User: Which surface of this bacterial acyl-CoA thioesterase does my 63-residue minibinder cover?

Target: MSAMEPALTLWMGPGDASAAGNVHGGVVLRLIDEAAGLAAIRFARMRVATAAVDSMSFRTPVYVGELLSLNSRVNQVWNTSLETEVEAWAESPVSRERRLVATAFLTMVALDDEARPAQLPPFEDGDPEIMAAADARREQRLAER

Starting binder: HEELKKQIREVVEQIKRENKMEFFFKLSDLYDKFGVDFEGYEGPEELTPRQIIKKVEEFLESV

Modelled complex:
């Protein structure tokens, strides 16, 4: 199953934004991290932590009054780590028009009760093309270190 | 603004060593204190940490 699943939906308020009405990028970034964690926890059925950023895209601002919806998916699973993909969509509640405002690819690590890396379950439902792209992003990240 | 620029440079060095999300949170917070959005607007490009660092370094030179 390659479809993204709903993770979080929030109605952006004044506390999320500057006086000009732009939602702070850090708010969106933190929500992206949470959405990635939810996909990872749902798969792993154990604690996870964000181990690395593979890439991010911020496409347009988000404004107070918009509905922000984040969808996420596990793309690939390795021994103790996995890649999640997150899409953030902004929507006007009046017009119902949606636009993609951010994407991210994050590497998550599974943790046992002692906060040590733990083995993940098998990844049996992965899409081969998505998995290969995730492998390539991991390779590029490791090479840039 | 010079103290903020120094702090941004320190976070950039941390990201160069390891690209943990906590450093990107801190970078975003410092940009907010500068009064500038951290976001990489102006295109659909997905940026790697190295590319993000390059944009941050360009920003620091511009201010």
């Amino acid at each position: 199953m390659s479809a993204m699943e709903p993770a979080l939906t929030l109605w952006m308020g004044p506390g999320d934004a500057s006086a000009a009405g732009n939602v702070h990028g850090g708010v969106v970034l933190r929500l992206i991290d949470e959405a990635a964690g939810l996909a990872a926890i749902r798969f792993a059925r154990m604690r996870v932590a964000t181990a690395a950023v593979d890439s991010m895209s911020f496409r347009t601002p988000v404004y107070v009054g918009e509905l922000l919806s984040l969808n996420s998916r596990v793309n690939q699973v390795w021994n103790t780590s996995l890649e999640t993909e997150v899409e953030a969509w902004a929507e006007s509640p009046v017009s119902r028009e949606r636009r993609l405002v951010a994407t991210a690819f994050l590497t998550m690590v599974a943790l046992d009760d002692e906060a040590r890396p733990a083995q993940l379950p098998p990844f049996e439902d992965g899409d081969p093309e998505i998995m290969a792209a995730a492998d390539a992003r991991r390779e590029q990240r490791l090479a840039e270190r | 603004h010079e103290e903020l620029k120094k702090q941004i440079r320190e976070v950039v060095e941390q990201i160069k060593r390891e690209n943990k999300m906590e450093f990107f949170f801190k970078l975003s917070d410092l940009y907010d204190k500068f009064g500038v959005d951290f976001e990489g607007y102006e295109g659909p490009e997905e940026l790697t940490p190295r590319q993000i660092i390059k944009k941050v370094e360009e920003f620091l030179e511009s201010v």

Advisor: It covers the target strand from Thr50 to Phe58, the neighboring helix carrying Leu29, Arg30 and Asp33, and nearby loops. All structures and effects here are computed predictions, untested by experiment. I mark target residues as such; the rest are the binder's. Each variant is compared with the baseline, the best design so far.

User: Would you keep or drop Asn19Ile with Tyr41Met?

Advisor: Loop residue Asn19 touches target Ala52 and hydrogen-bonds to target Val53's backbone, while Tyr41 rests on target Arg59, Thr60 and Pro61. Drop it; predicted binding suffers badly. No reliable pose emerges, possibly because isoleucine lacks asparagine's polar amide, though either mutation could be responsible.

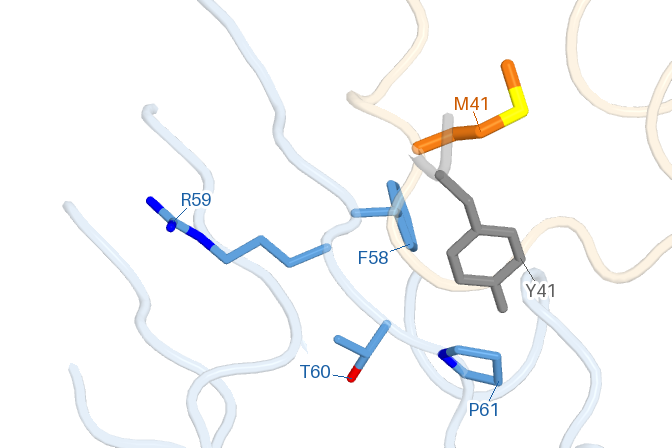
Tyr41Met, overlaid on the baseline pose, with the old side chain gray, the new one orange and target Phe58 to Pro61 blue. In every panel, a dashed line is a polar contact in that particular model; the description keeps to bonds found in a majority of the models.

User: If Gln14Glu were built, would it beat the baseline?

Advisor: Gln14, in the first helix, has no lasting target contact. Probably not; it is predicted to fall far short. The added negative charge leaves the binder without a dependable placement, which the contacts don't explain.

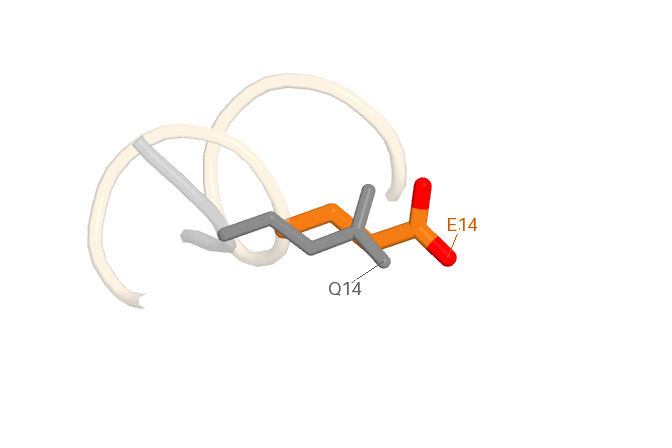
Gln14Glu, overlaid on the baseline pose, with no target residue close enough to draw.

User: Does Asp29His with Leu47Pro strengthen binding?

Advisor: Asp29 forms a salt bridge with target Arg30, and loop residue Leu47 pairs backbones with target Met56. No, modelled binding gets much weaker, and the pose becomes uncertain. Proline lacks a backbone NH and may disrupt that pairing; losing aspartate's charge could also contribute.

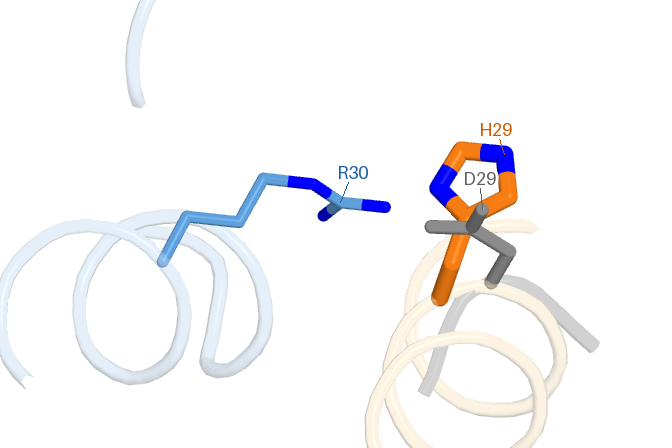
Asp29His, overlaid on the baseline pose, beside target Arg30.

User: Is Asn19Trp with Glu45Lys one to keep?

Advisor: Asn19 bonds to target Val53, and Glu45's backbone bonds to target Ser57. Drop it; expected binding suffers severely. No convincing complex forms. Tryptophan may crowd the strand, but the charge reversal's effect can't be separated out.

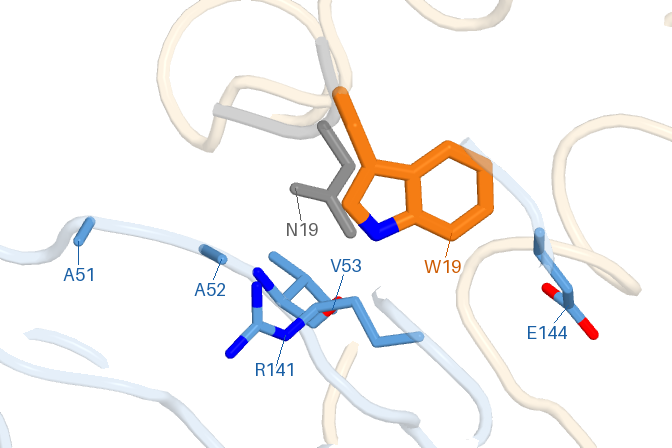
Asn19Trp, overlaid on the baseline pose, near target Ala51, Ala52 and Val53.

User: Would Asp32Asn outdo the baseline?

Advisor: Asp32, in the second helix, leans against target His24. Probably not; they are predicted to be even. Asparagine keeps that contact and adds a hydrogen bond to it, suggesting the charge is dispensable.

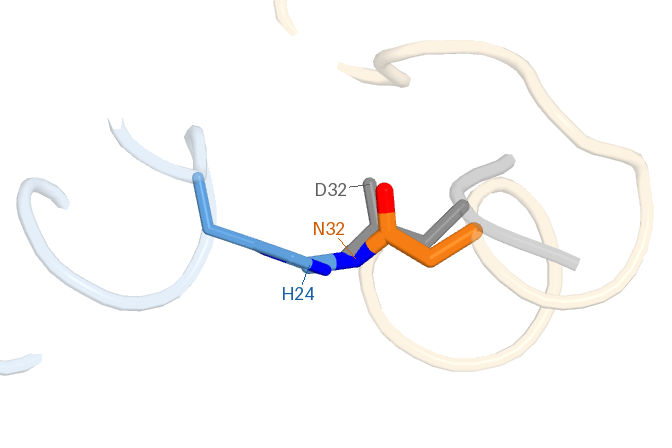
Asp32Asn beside target His24.

User: Does Met21Ile make binding stronger?

Advisor: Met21 reaches from the second helix among target Leu29, Asp33, Thr50, Val53 and Leu106. No, predicted binding weakens sharply, with no trustworthy pose. Isoleucine is also hydrophobic, but its shorter, branched shape probably cannot follow flexible methionine into this space.

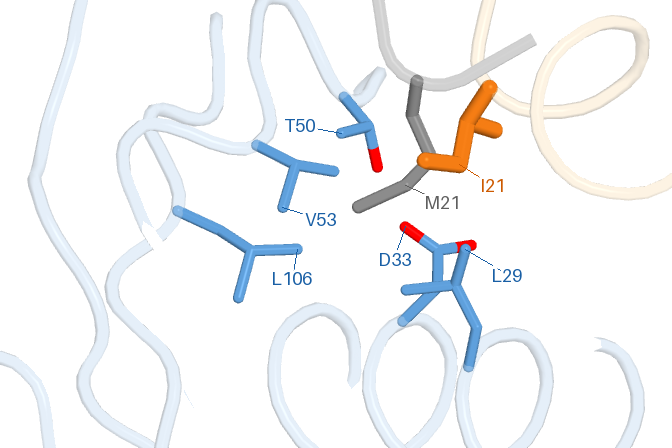
Met21Ile among target Leu29, Asp33, Thr50, Val53 and Leu106.

User: Would you keep Glu42Leu with Pro49Thr?

Advisor: Glu42, in the third helix, grazes target Arg59; Pro49, in the fourth, sits against target Val53. Keep it; predicted binding improves greatly, making this the baseline. Leu42 lies against target Phe58, and Thr49 hydrogen-bonds to target Val53's backbone, although Asn19 loses its backbone pairing there. Covering an aromatic ring and satisfying a strand's polar backbone could both help; neither mutation is tested alone.

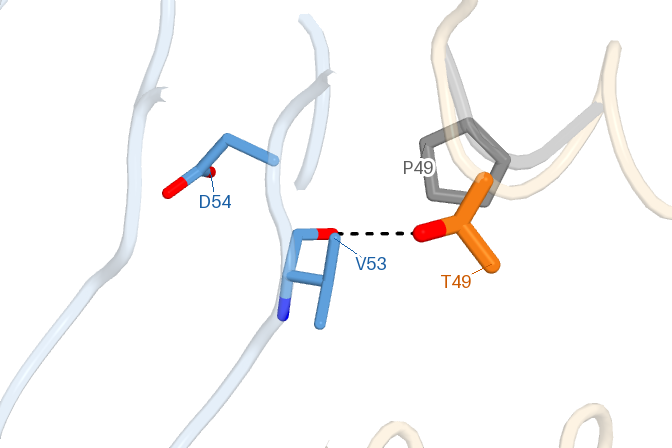
Pro49Thr beside target Val53 and Asp54.

User: Assuming Phe25Tyr with Leu47Phe were built, would it beat this baseline?

Advisor: Phe25, in the second helix, contacts target Leu29, Arg30 and Asp33, while Leu47 pairs with target Met56. Probably not; it is expected to fall short. Tyr25 hydrogen-bonds to target Asp33, and Phe47 retains the backbone pairing. The contacts offer no clear cause, though extra bulk may fit poorly.

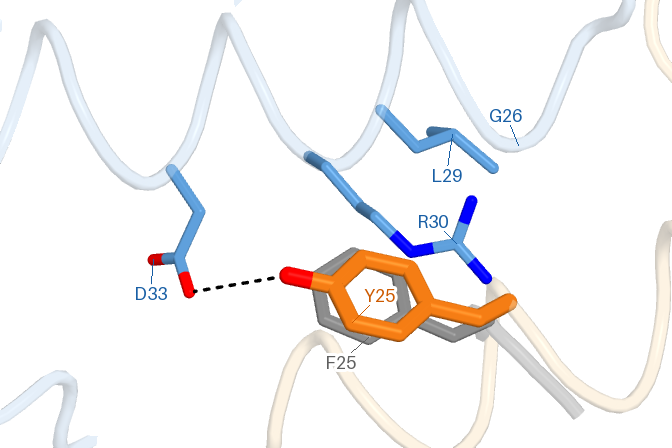
Phe25Tyr near target Gly26, Leu29, Arg30 and Asp33.

User: Does Met21Ala with Glu39His strengthen binding?

Advisor: Met21 fills the space around target Leu29 and Val53; Glu39, in the third helix, touches target Gly25, Val28 and Phe58. No, computed binding gets far weaker. Ala21 reaches only target Asp33, His39 bonds to target Gly25's backbone, and Leu42 leaves target Phe58. Lost methionine packing is a plausible cause, though histidine may share the blame.

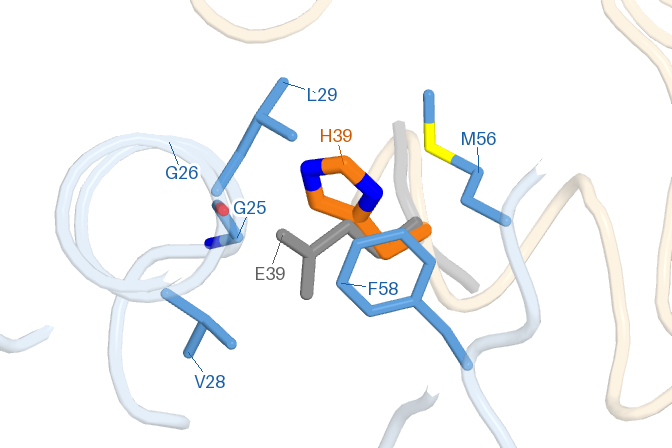
Glu39His near target Gly25, Val28, Leu29 and Phe58.

User: Keep or drop Phe24Ala with Pro44Glu?

Advisor: Phe24 covers target Val53 and Met56; Pro44 touches target Arg59 and bonds through its backbone to target Ser57. Drop it; predicted binding suffers heavily. The binder finds no settled position, perhaps because removing phenylalanine's ring leaves a cavity, or replacing proline loosens the loop.

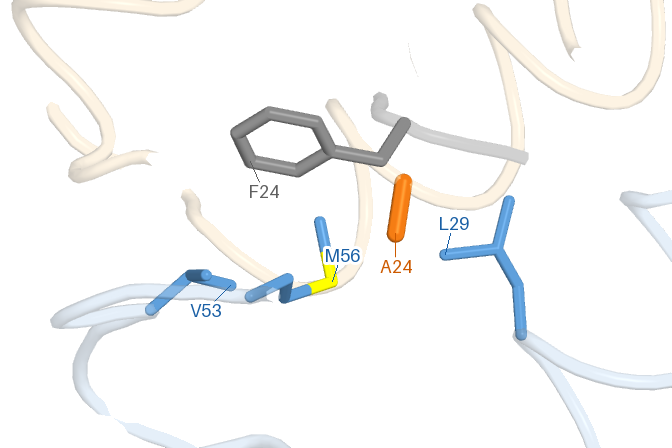
Phe24Ala, overlaid on the baseline pose, near target Leu29, Val53 and Met56.

User: Would Phe25Val beat the baseline?

Advisor: Phe25 lies across target Leu29, Arg30 and Asp33. Most likely, yes, by a wide predicted margin, so it becomes the baseline. Val25 still touches target Leu29 and Arg30. Asn19 regains its backbone pairing, Lys20 bonds to target Thr50's backbone, and Met21 trades target Leu106 for Ile32. The smaller side chain may let its neighbors seat better.

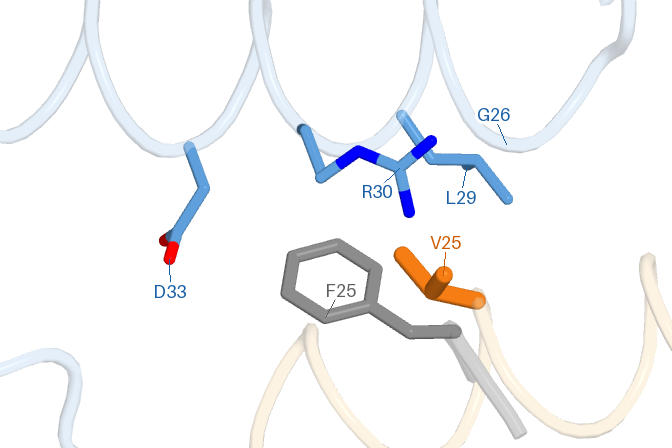
Phe25Val near target Gly26, Leu29, Arg30 and Asp33.

User: Does Tyr41Phe tighten binding?

Advisor: In this baseline, Tyr41 has no persistent target contact. No, modelled binding stays about the same, so tyrosine remains. Phe41 has none either, suggesting the hydroxyl matters little, although Gly43 and Pro44 gain backbone hydrogen bonds to the target strand.

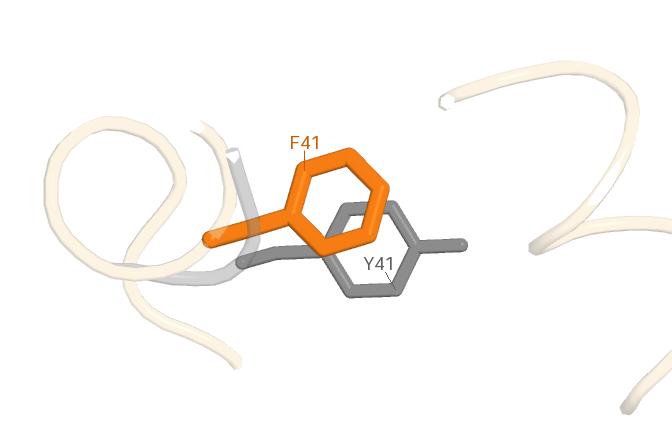
Tyr41Phe, with no target residue close enough to draw.

User: Would you keep Asn19Leu?

Advisor: Asn19 touches target Ala52 and holds target Val53's backbone through both its own backbone and its side chain. Drop it; predicted binding suffers. Leucine preserves the backbone pairing but cannot make the side-chain hydrogen bond, which likely explains the loss.

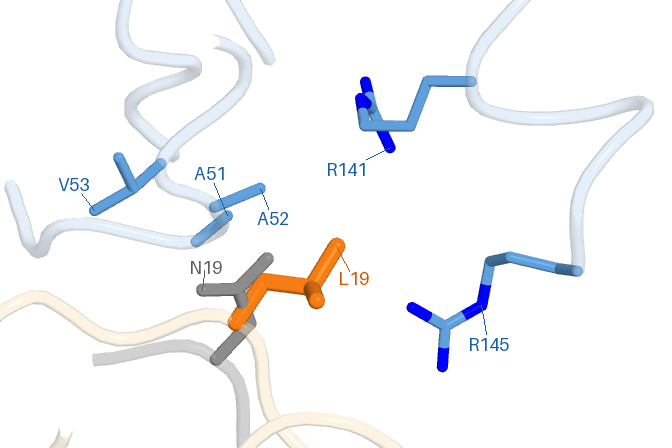
Asn19Leu near target Ala51, Ala52 and Val53.

User: If built, would Asp29Asn with Glu39Leu outperform the baseline?

Advisor: Asp29 now lacks a steady partner, and Glu39 touches target Gly25 and Phe58. Most likely, yes; predicted binding improves, and both mutations join the baseline. Asn29 only brushes target Gly26, while Leu39 nestles among target Gly25, Val28, Leu29 and Phe58. Phe38 also reaches target Leu29. Leucine plausibly suits this nonpolar patch better than a carboxylate, though its contribution isn't isolated.

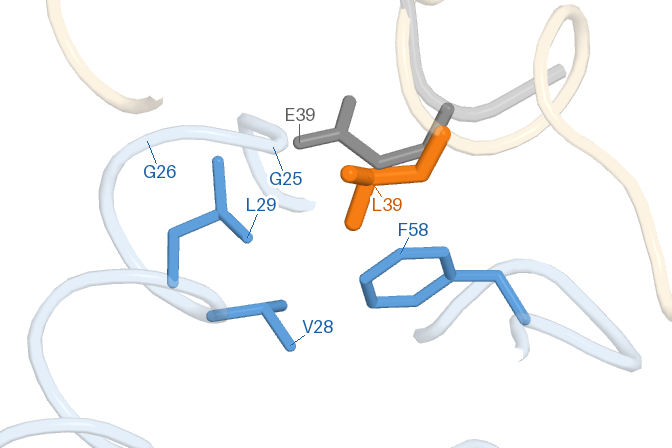
Glu39Leu among target Gly25, Val28, Leu29 and Phe58.

User: Does Asp32Tyr strengthen binding?

Advisor: Here Asp32 hydrogen-bonds to target His24. No, expected binding is about level, and the baseline stands. Tyrosine rests against that histidine instead, perhaps offsetting the lost bond and the packing that Ser28 and Phe38 give up.

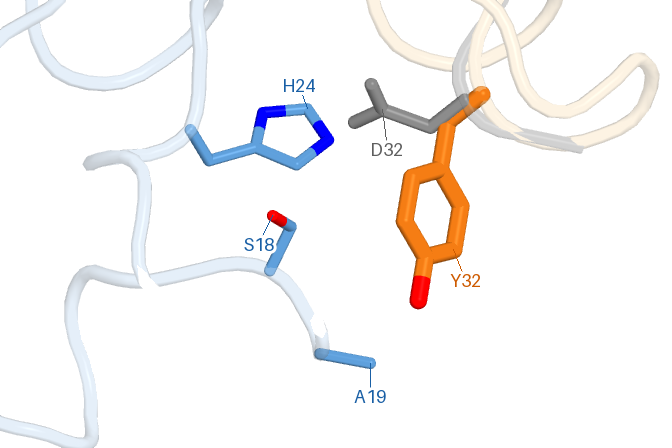
Asp32Tyr near target Ser18, Ala19 and His24.

User: Would you keep or drop Asn19Phe with Glu46Ile?

Advisor: Asn19 grips target Val53, while loop residue Glu46 bonds to target Ser55 and touches target Phe105. Drop it; computed binding suffers. Phe19 keeps the backbone pairing, and Ile46 spreads over target Ser55, Met56, Ser57 and Phe105, but both side-chain hydrogen bonds vanish. Asn19Leu's result suggests that losing the amide contributes.

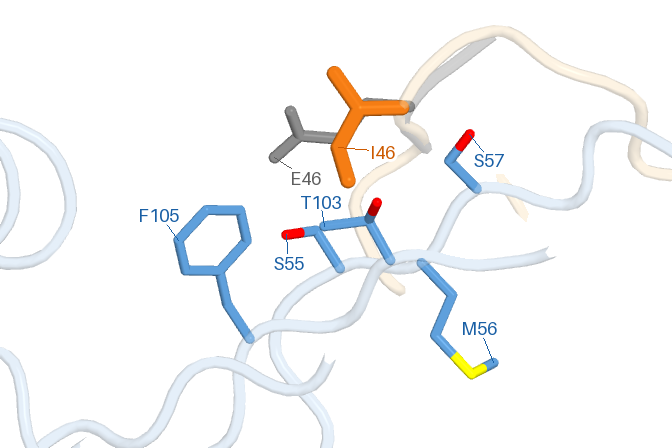
Glu46Ile near target Ser55, Met56, Ser57 and Phe105.

User: Would Asp32Asn with Glu46Met beat the baseline?

Advisor: Asp32 bonds to target His24, and Glu46 to target Ser55. Probably not; predictions put them even, so neither mutation carries forward. Asn32 scarcely reaches the histidine, while Met46 covers target Ser55 to Ser57, Thr103 and Phe105. Broader packing may balance the lost hydrogen bonds.

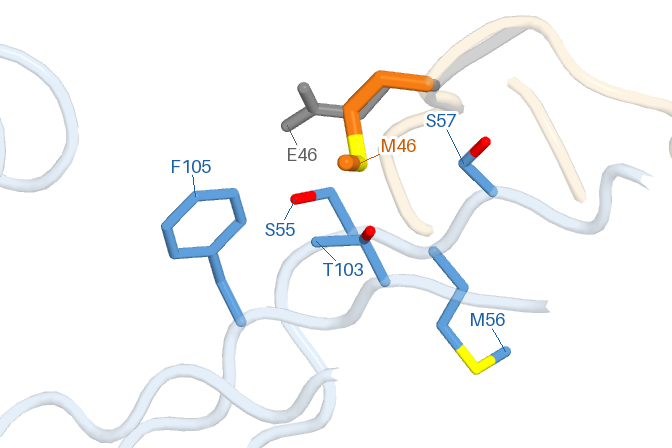
Glu46Met near target Ser55 to Ser57, Thr103 and Phe105.

User: Which design ranks best overall?

Advisor: The one carrying Phe25Val, Asp29Asn, Glu39Leu, Glu42Leu and Pro49Thr. It has a confidently modelled interface and is predicted to bind far better than the start.

Final binder: HEELKKQIREVVEQIKRENKMEFFVKLSNLYDKFGVDFLGYLGPEELTTRQIIKKVEEFLESV

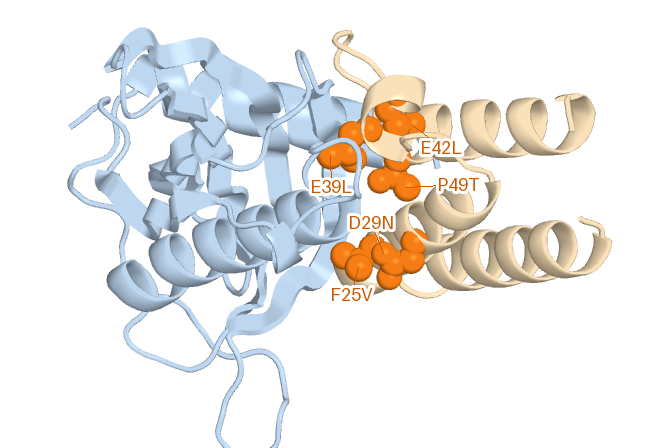
The final complex, with the target pale blue, the binder pale orange and side chains that differ from the start as orange spheres.

User: What does this target want from a binder?

Advisor: The predictions favor hydrogen bonds along the target strand, with hydrophobic packing beside it. Asn19 and Thr49 offer small polar side chains to target Val53's backbone, while Gly43, Leu47 and Thr49 pair backbones with target Phe58, Met56 and Asp54, respectively.

For packing, they favor flexible Met21 and aromatic Phe24 around target Val53 and Met56, compact Val25 against target Leu29, and leucines at 39 and 42 around target Phe58. Support for positions 24, 39, 42 and 49 comes only from paired mutations. Position 32 tolerates asparagine or tyrosine, and 41 tolerates phenylalanine.

They disfavor hydrophobic replacements for Asn19, shorter side chains at 21, aromatic bulk at 25, glutamate at 14 and, less certainly, alanine at 24 or proline at 47.